# Reading an antibody interface on a NIPSNAP domain protein

A tyrosine on one of the target's helices offers a binder both an aromatic ring to lean on and a hydroxyl for hydrogen bonding. The site also includes valines, glycines and several charged residues. The target is a NIPSNAP domain-containing protein from Pseudonocardiaceae, and the binder is an antibody Fv.

Target sequence: MTEPWLLETRVFKLKPGTRAEFDRISREGTIPLMRRIGITVLAFGPSPLDEDEWHLVRAFPGVDERVRLAGSLYEQPEWAEFDGPVGEMMADYSTALVPVPESTVKLLSEPGAFA

Starting design: VH: QVQLVQSGAEVKKPGASVKVSCKASGYTAWNVAYNWVRQAPRQGLEWMGMIRLRDGETRYAQKFKDRVTMTRDTSTSTVYMELSSLRSEDTAVYYCARVYSEDVEHILKYWGQGTLVTVSS VL: DIVMTQTPLSLSVTPGQPASISCRSSESLVDSLGERYLYWYLHKPGQPPQLLIYLVSNRASGVPDRFSGSGSGTDFTLKISRVEAEDVGVYYCMQSRQFPFTFGGGTKVEIK

Predicted structure:
């Protein structure tokens, strides 16, 4: 029996008026960095119905890999460029981990799986 | 890169209090915990407690619960540990340690240089 | 509190020879997802503790591959395949399965 993957859903609450810039920094900087170091990023962007909400969906092949990959992100030299701005825009966030089979991650990785 | 810089060495008399500071520089994750660990002469490492930077929530080892207070200043990314009613057995090097990231709250990756507190009569 | 018992208390090792350090917990360190909350630190005099291994077997960034960790739910081992002069210091295991976090008593590694 293979270990389940972890589907990570993170919801950010941003300070008023900062979502557009947070989204830009993410699309141009933090998301590409996550992908370059091997993190599976399934979806991200501004959420509907709440002008201060932004979401991030990632997947990891188990707890140990999540610890390694998520932890190493902040040690990347490029992160220093994003640390200040990202921290200033964020009011809060919450995170949920859902165990899923690898096949679910593969389906969610297909083009068009998210809008 | 994350660096933790602690306040300097202190000499105290029994019954006094000491307050040690730990200032983070470099990457500052929004929801990290800072831990305090001490080592008395010729002894091992001993965990004292932790404080979460975001909301100031604390957890203290039972041994220190009545004498330790941990606080933080989010504007300067600084945490403090105050130990009151000092005894000679409180002579130790006190370390602050920060978790690896907000996603991995129990991994003490980043350590301050240590602060020697000497309690002598 | 979970008691962490390390053996041996000290090792005197010829350079290039292997070393093995044991750590035993008084309670299981395994959570409901099967993760095991055991860490290894190296503490050199005059320096802060250094994380070597997290979650039993994962080397921290920058740690040479001559270090390896393994274990069960209560029995854990740190191995150094070839001890070098820079490996001298006191090694500690630590658990974070439950508060308070607790360390083993330490194992001093010296070069003969």
């Amino acid at each position: 029996m293979t270990e389940p993957w972890l589907l990570e859903t993170r919801v950010f609450k941003l300070k008023p008026g900062t979502r557009a810039e947070f989204d830009r920094i993410s699309r141009e900087g933090t998301i590409p960095l996550m992908r370059r170091i091997g993190i599976t990023v399934l979806a991200f962007g501004p959420s509907p119905l709440d002008e201060d909400e932004w979401h991030l969906v990632r997947a990891f092949p188990g707890v140990d890999e999540r610890v390694r990959l998520a932890g190493s992100l902040y040690e990347q030299p490029e992160w220093a460029e994003f640390d200040g701005p990202v921290g200033e825009m964020m009011a809060d966030y919450s995170t949920a981990l859902v165990p899923v089979p690898e096949s679910t991650v593969k389906l969610l990785s297909e083009p068009g799986a998210f809008a | 890169q994350v660096q933790l810089v602690q306040s300097g060495a202190e000499v105290k008399k029994p019954g006094a209090s000491v307050k040690v500071s730990c200032k983070a520089s470099g990457y500052t994750a929004w929801n990290v915990a800072y831990n305090w660990v001490r080592q008395a002469p010729r002894q091992g490492l001993e965990w004292m407690g932790m404080i979460r930077l975001r909301d100031g929530e604390t957890r203290y080892a039972q041994k220190f619960k009545d004498r330790v207070t941990m606080t933080r200043d989010t504007s300067t990314s600084t945490v403090y540990m105050e130990l009151s009613s000092l005894r000679s057995e409180d002579t130790a090097v006190y370390y602050c340690a920060r978790v690896y990231s907000e996603d991995v709250e129990h991994i003490l990756k980043y350590w301050g240089q240590g602060t020697l507190v000497t309690v002598s009569s | 509190d979970i008691v962490m018992t390390q053996t041996p208390l000290s090792l005197s090792v010829t350079p290039g020879q292997p070393a093995s350090i044991s750590c035993r917990s008084s309670e299981s360190l395994v959570d409901s997802l099967g993760e095991r909350y055991l860490y290894w630190y190296l503490h050199k005099p005059g320096q802060p503790p250094q994380l070597l291994i997290y979650l039993v077997s994962n080397r921290a960034s920058g740690v040479p591959d001559r270090f390896s960790g393994s274990g069960s739910g209560t029995d854990f081992t740190l191995k150094i395949s070839r001890v070098e002069a820079e490996d001298v210091g006191v090694y500690y295991c630590m658990q974070s399965r439950q508060f308070p976090f607790t360390f083993g008593g330490g194992t001093k590694v010296e070069i003969k």

Every structure and binding outcome here comes from computation, not measurement. Numbering runs sequentially along each chain. Binder residues are marked heavy or light, and all others belong to the target. Each candidate is built from, and compared with, the incumbent, the best design so far.

## Heavy CDR3 and the light chain

Briefly: what do heavy Y100V and heavy S101D do to binding?

Prediction: They impair it. In the starting design, heavy Tyr100 lies against target Gly71 and heavy Ser101 against Tyr74. The candidate has no reliable modelled pose. Valine may be too short to cover the glycine, or aspartate may sit poorly against an aromatic ring.

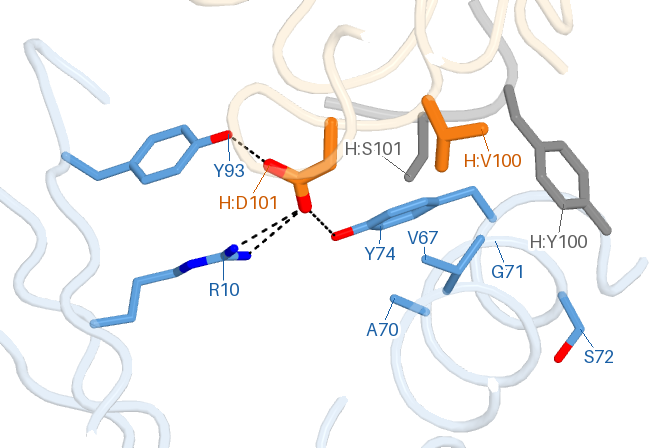
Heavy Y100V and S101D near target Gly71 and Tyr74, with old side chains gray, new ones orange and target residues blue. Only one of the repeated predictions is pictured each time, with dashes for its possible hydrogen bonds; the text counts only contacts that most of the models share.

Which bin fits heavy A33N with light E35Q: stronger binder, weaker binder or no change?

Prediction: Essentially no change, so the incumbent stays. Heavy position 33 makes no lasting contact either way. Light Gln35 still touches Val63 and removes a negative charge beside Asp64. Heavy Lys109 gains a salt bridge to Glu75 while light Asn58 loses its hydrogen bond to Asp64, so gains and losses may cancel.

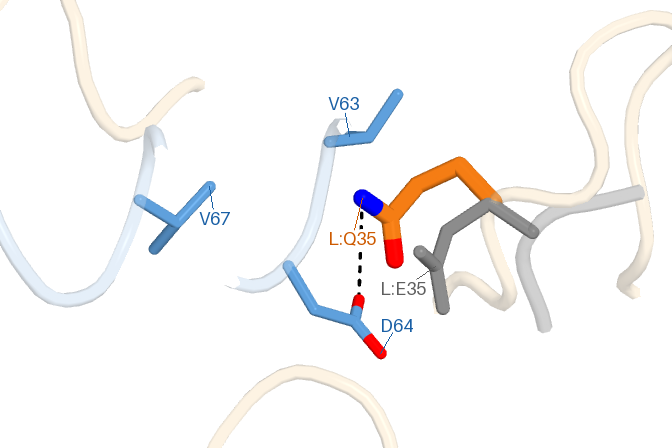
Light E35Q beside target Val63, Asp64 and Val67.

Would a candidate with light L55K and light N58Y bind less well than the incumbent?

Prediction: Yes, less well. In the incumbent's CDR2, light Leu55 grazes Asp64 and Val67, and light Asn58 hydrogen-bonds to Asp64. Lysine might seem a natural partner for that acid, but the candidate cannot be placed with confidence. Losing the compact asparagine is one possible cause.

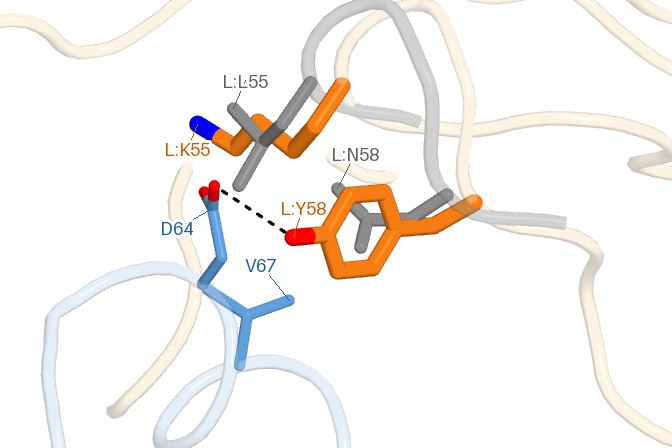
Light L55K and N58Y beside target Asp64 and Val67.

Is there any binding benefit from heavy Y100S with light E35D?

Prediction: None; the pair is a liability. Serine removes the ring over Gly71, while aspartate shortens the side chain that meets Val63 and keeps its negative charge. Either could hurt, and the new pose is too uncertain to say which.

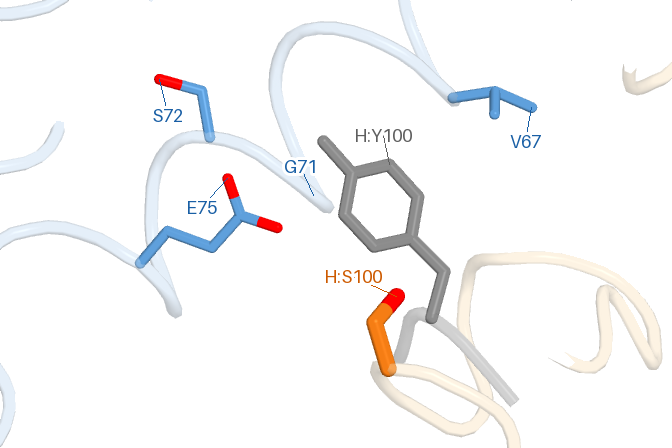
Heavy Y100S near target Val67, Gly71 and Glu75.

In brief, how do heavy N31Y and light Y54A affect binding?

Prediction: They impair it. Heavy Asn31 only brushes Tyr93, whereas light Tyr54, a framework residue, rests on Val67. No dependable pose emerges. Alanine may leave the valine's hydrophobic surface less covered, or the added tyrosine may crowd its neighbors.

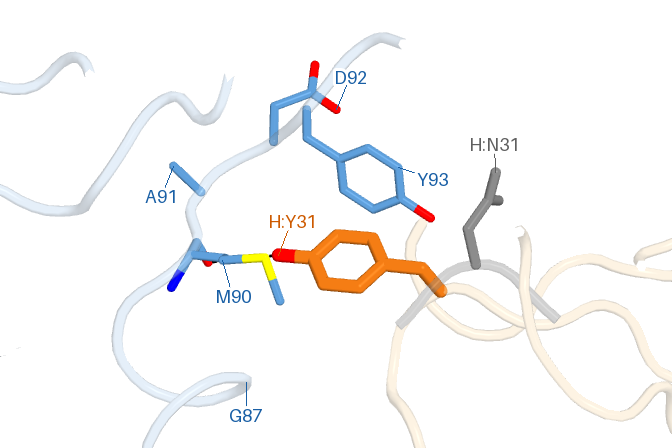
Heavy N31Y near target Met90, Asp92 and Tyr93.

Stronger binder, weaker binder or no change: where does heavy V104Q with light N58K belong?

Prediction: A far weaker binder. The edits replace heavy Val104, a nonpolar match for Val67, and light Asn58, the hydrogen-bond partner of Asp64. A polar amide plausibly suits the target valine poorly, though there is no trustworthy structure to check.

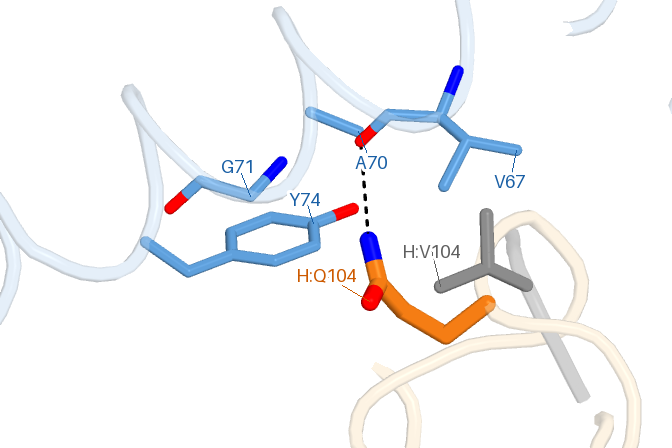
Heavy V104Q near target Val67, Ala70 and Gly71.

## The heavy loops around Tyr74

Would the variant with heavy A29L and heavy D55S bind less well than the incumbent?

Prediction: No, it would bind better, and both edits carry forward. Heavy Ala29 has no stable contact, but heavy Leu29 reaches Tyr74 and makes a backbone hydrogen bond to Asp83. Heavy position 55 has no steady partner before or after, and light Leu33 newly meets Pro99. Leucine against an aromatic ring is an appealing explanation, but neither edit is tested alone.

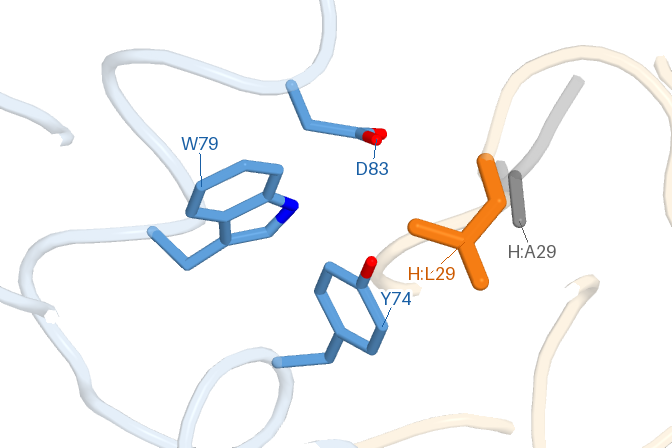
Heavy A29L beside target Tyr74, Trp79 and Asp83.

Does binding gain anything from heavy Y100W with heavy D103M?

Prediction: Yes, a benefit, and this candidate becomes the incumbent. Heavy Trp100 keeps the tyrosine's packing on Val67 and Gly71 and adds a hydrogen bond to Glu75. Heavy Asp103 forms salt bridges with Arg10 and Arg66 but sits near the like-charged Glu8. Methionine trades these for packing against Arg10, Arg58 and Ala70.

Next door, heavy Glu102 gives up its hydrogen bond to Tyr93, pairs with Arg10 and hydrogen-bonds to Tyr74. That handover of Arg10 may explain why the aspartate is dispensable.

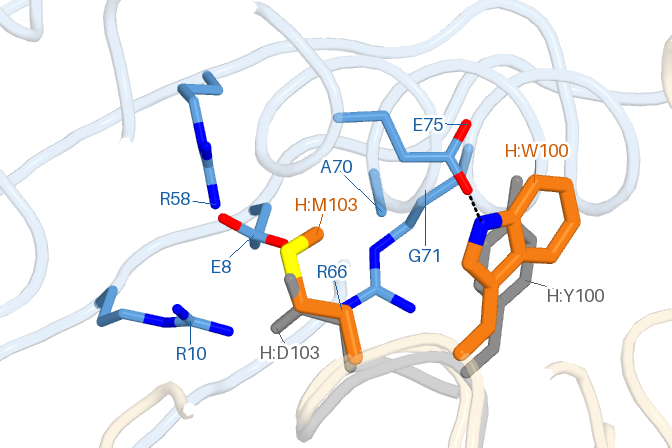
Heavy Y100W and D103M among target Glu8, Arg10, Arg58, Ala70, Gly71 and Glu75.

Briefly: what becomes of binding with heavy S101A and heavy Y110V?

Prediction: It is greatly impaired. Heavy Ser101 sits against Tyr74, which alanine hardly reaches, and valine cannot reproduce the hydrogen bond from heavy Tyr110 to Glu75. The pose shifts, and heavy Leu29 loses its bond to Asp83. One or both original residues probably help seat the loops.

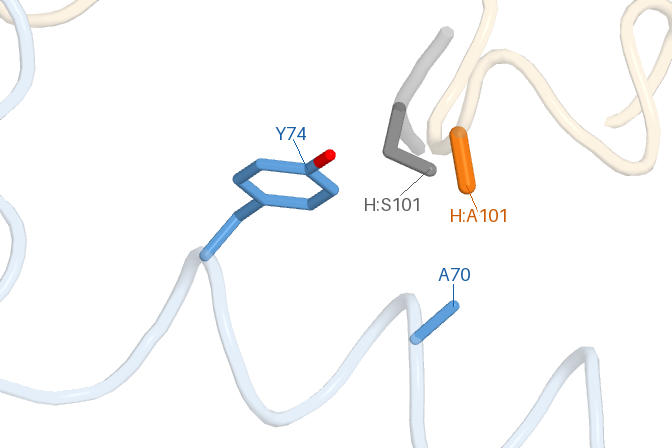
Heavy S101A beside target Ala70 and Tyr74.

## The flanks, at Asp64 and Met90

Is heavy R54S with light N58F a stronger binder, a weaker binder or no different?

Prediction: A far weaker binder. Heavy Arg54 merely skims Gly87, and serine has no steady contact. Light Phe58 still touches Asp64 but cannot hydrogen-bond to it, and heavy Trp100 slips off Val67. With the tyrosine and lysine results, this suggests that Asp64 prefers asparagine, although each replacement comes with another edit.

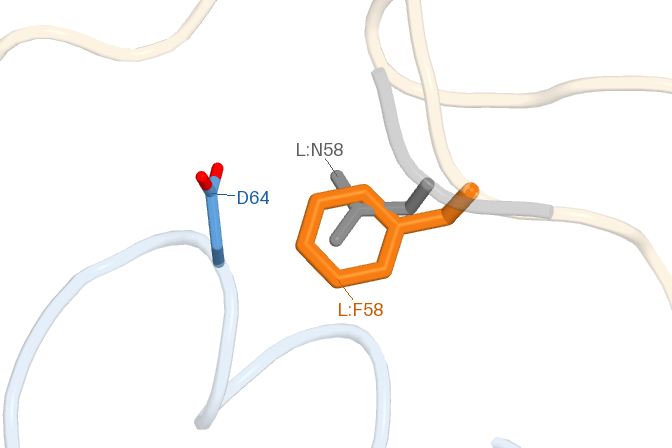
Light N58F beside target Asp64.

Would heavy W30F with heavy R52N bind less well than the incumbent?

Prediction: Yes, less well. Heavy Trp30 spreads across Gly87, Met90, Ala91, Asp92 and Tyr93, while phenylalanine covers only Met90 and Tyr93. Heavy position 52 has no consistent contact in either form. Heavy Leu29 loses its bond to Asp83, and new contacts from heavy Asn31 and heavy Trp100 apparently fail to compensate.

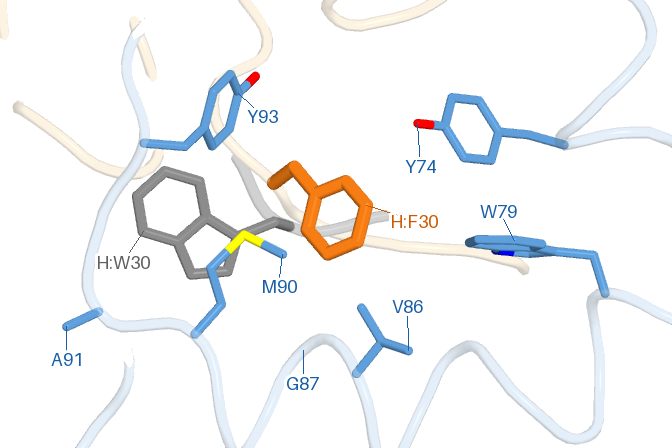
Heavy W30F near target Gly87, Met90, Ala91 and Tyr93.

Is there any binding benefit from heavy V104W with light E35Q?

Prediction: Yes, a large one, and both edits join the incumbent. Heavy Val104 touches Val67, whereas tryptophan spans Val63 as well. Light Gln35 retains the contact with Val63. Heavy Trp100 now reaches Arg68, heavy Met103 exchanges Arg10 for Val67, and light Leu55 leaves Val67. Broader hydrophobic cover is a plausible reason, since the earlier candidate with light E35Q changes little, but neither edit is isolated.

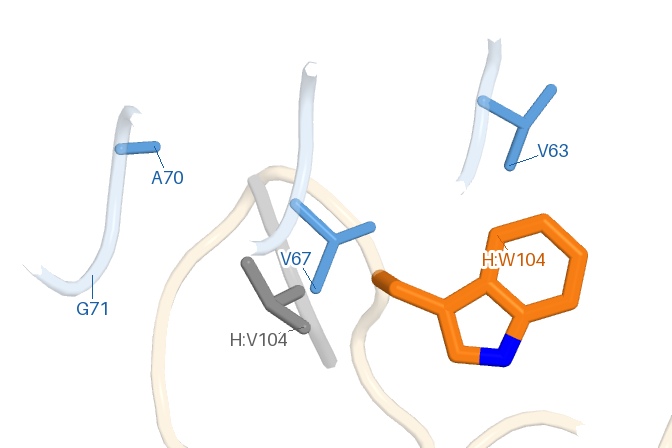
Heavy V104W beside target Val63 and Val67.

## Heavy CDR1 and CDR3, over Gly87 and Gly71

In short, what do heavy W30F and heavy W100L mean for binding?

Prediction: They impair it severely. Both broad indole rings give way to smaller groups, and leucine cannot supply the hydrogen bond that heavy Trp100 makes to Glu75. With no credible pose for the candidate, reduced coverage around Gly71 and Met90 remains an inference.

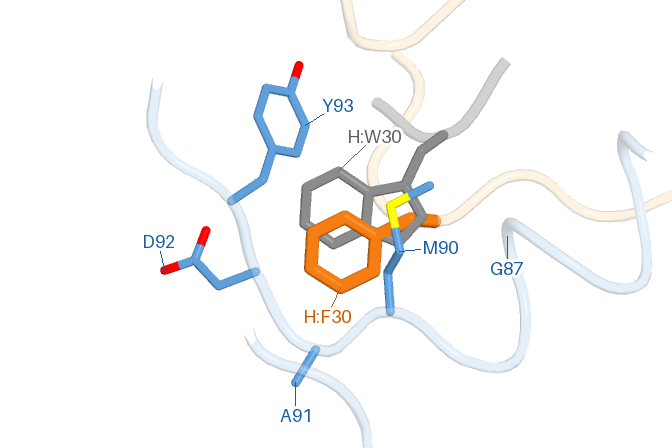
Heavy W30F near target Gly87, Met90, Asp92 and Tyr93.

How does heavy T28Y with heavy W100F sort: stronger, weaker or unchanged?

Prediction: Far weaker. Heavy Tyr28 keeps the backbone hydrogen bond to Asp83 and touches Gly87, but loses threonine's side-chain bond to Asp83. Heavy Phe100 covers Val67 and Gly71 without reaching Arg68 or bonding to Glu75. Neighboring heavy CDR1 contacts also fall away. Ring packing seems a poor substitute for hydrogen bonds to these acids.

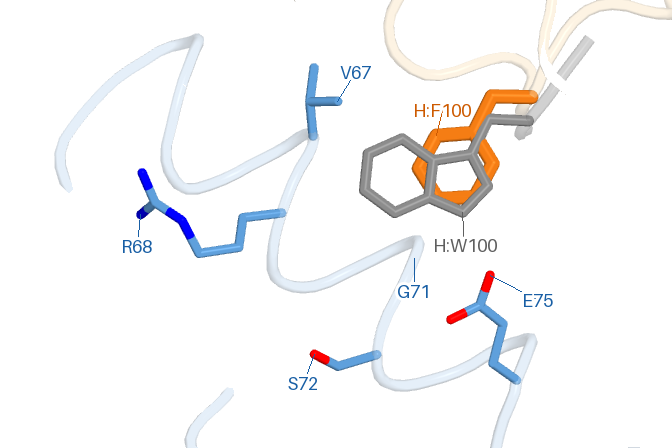
Heavy W100F near target Val67, Arg68, Gly71 and Glu75.

Would a candidate carrying heavy W30F and heavy E102G bind less well than the incumbent?

Prediction: Yes, far less well. Heavy Phe30 gives up only Gly87 here, but glycine erases the links from heavy Glu102 to Arg10 and Tyr74. Heavy Met103 also lets go of Arg66, Val67 and Ala70, perhaps because glycine loosens the loop.

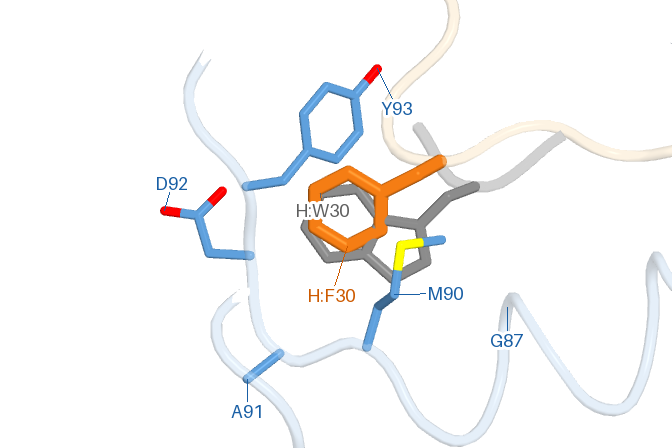
Heavy W30F beside target Gly87, Met90, Ala91, Asp92 and Tyr93.

## The whole interface

The best design carries heavy A29L, D55S, Y100W, D103M and V104W, plus light E35Q. It has a confidently modelled interface and is predicted to bind far better than the start.

Final design: VH: QVQLVQSGAEVKKPGASVKVSCKASGYTLWNVAYNWVRQAPRQGLEWMGMIRLRSGETRYAQKFKDRVTMTRDTSTSTVYMELSSLRSEDTAVYYCARVWSEMWEHILKYWGQGTLVTVSS VL: DIVMTQTPLSLSVTPGQPASISCRSSESLVDSLGQRYLYWYLHKPGQPPQLLIYLVSNRASGVPDRFSGSGSGTDFTLKISRVEAEDVGVYYCMQSRQFPFTFGGGTKVEIK

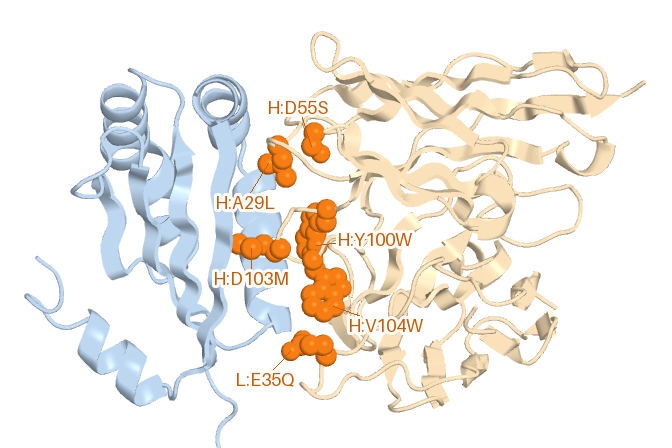
The final complex, with the target pale blue, the binder pale orange and side chains that differ from the start as orange spheres.

Because the edits come in pairs, preferences at single positions are inferred. In CDR3, the predictions favor broad rings along the target's helical surface: heavy Trp104 over Val63 and Val67, and heavy Trp100 over Gly71 with a hydrogen bond to Glu75. Between them, they favor an acid at heavy 102 for Arg10 and Tyr74, and uncharged methionine at heavy 103. In CDR1, they favor heavy Leu29 against Tyr74 and heavy Trp30 across the Met90 patch.

They also favor keeping heavy Ser101 by Tyr74, light Tyr54 on Val67, and hydrogen-bond donors for the target's acids: heavy Thr28 for Asp83, heavy Tyr110 for Glu75 and light Asn58 for Asp64. The changes they disfavor are smaller side chains at heavy 30 or 100, glycine at heavy 102, glutamine at heavy 104, and replacement of those donors.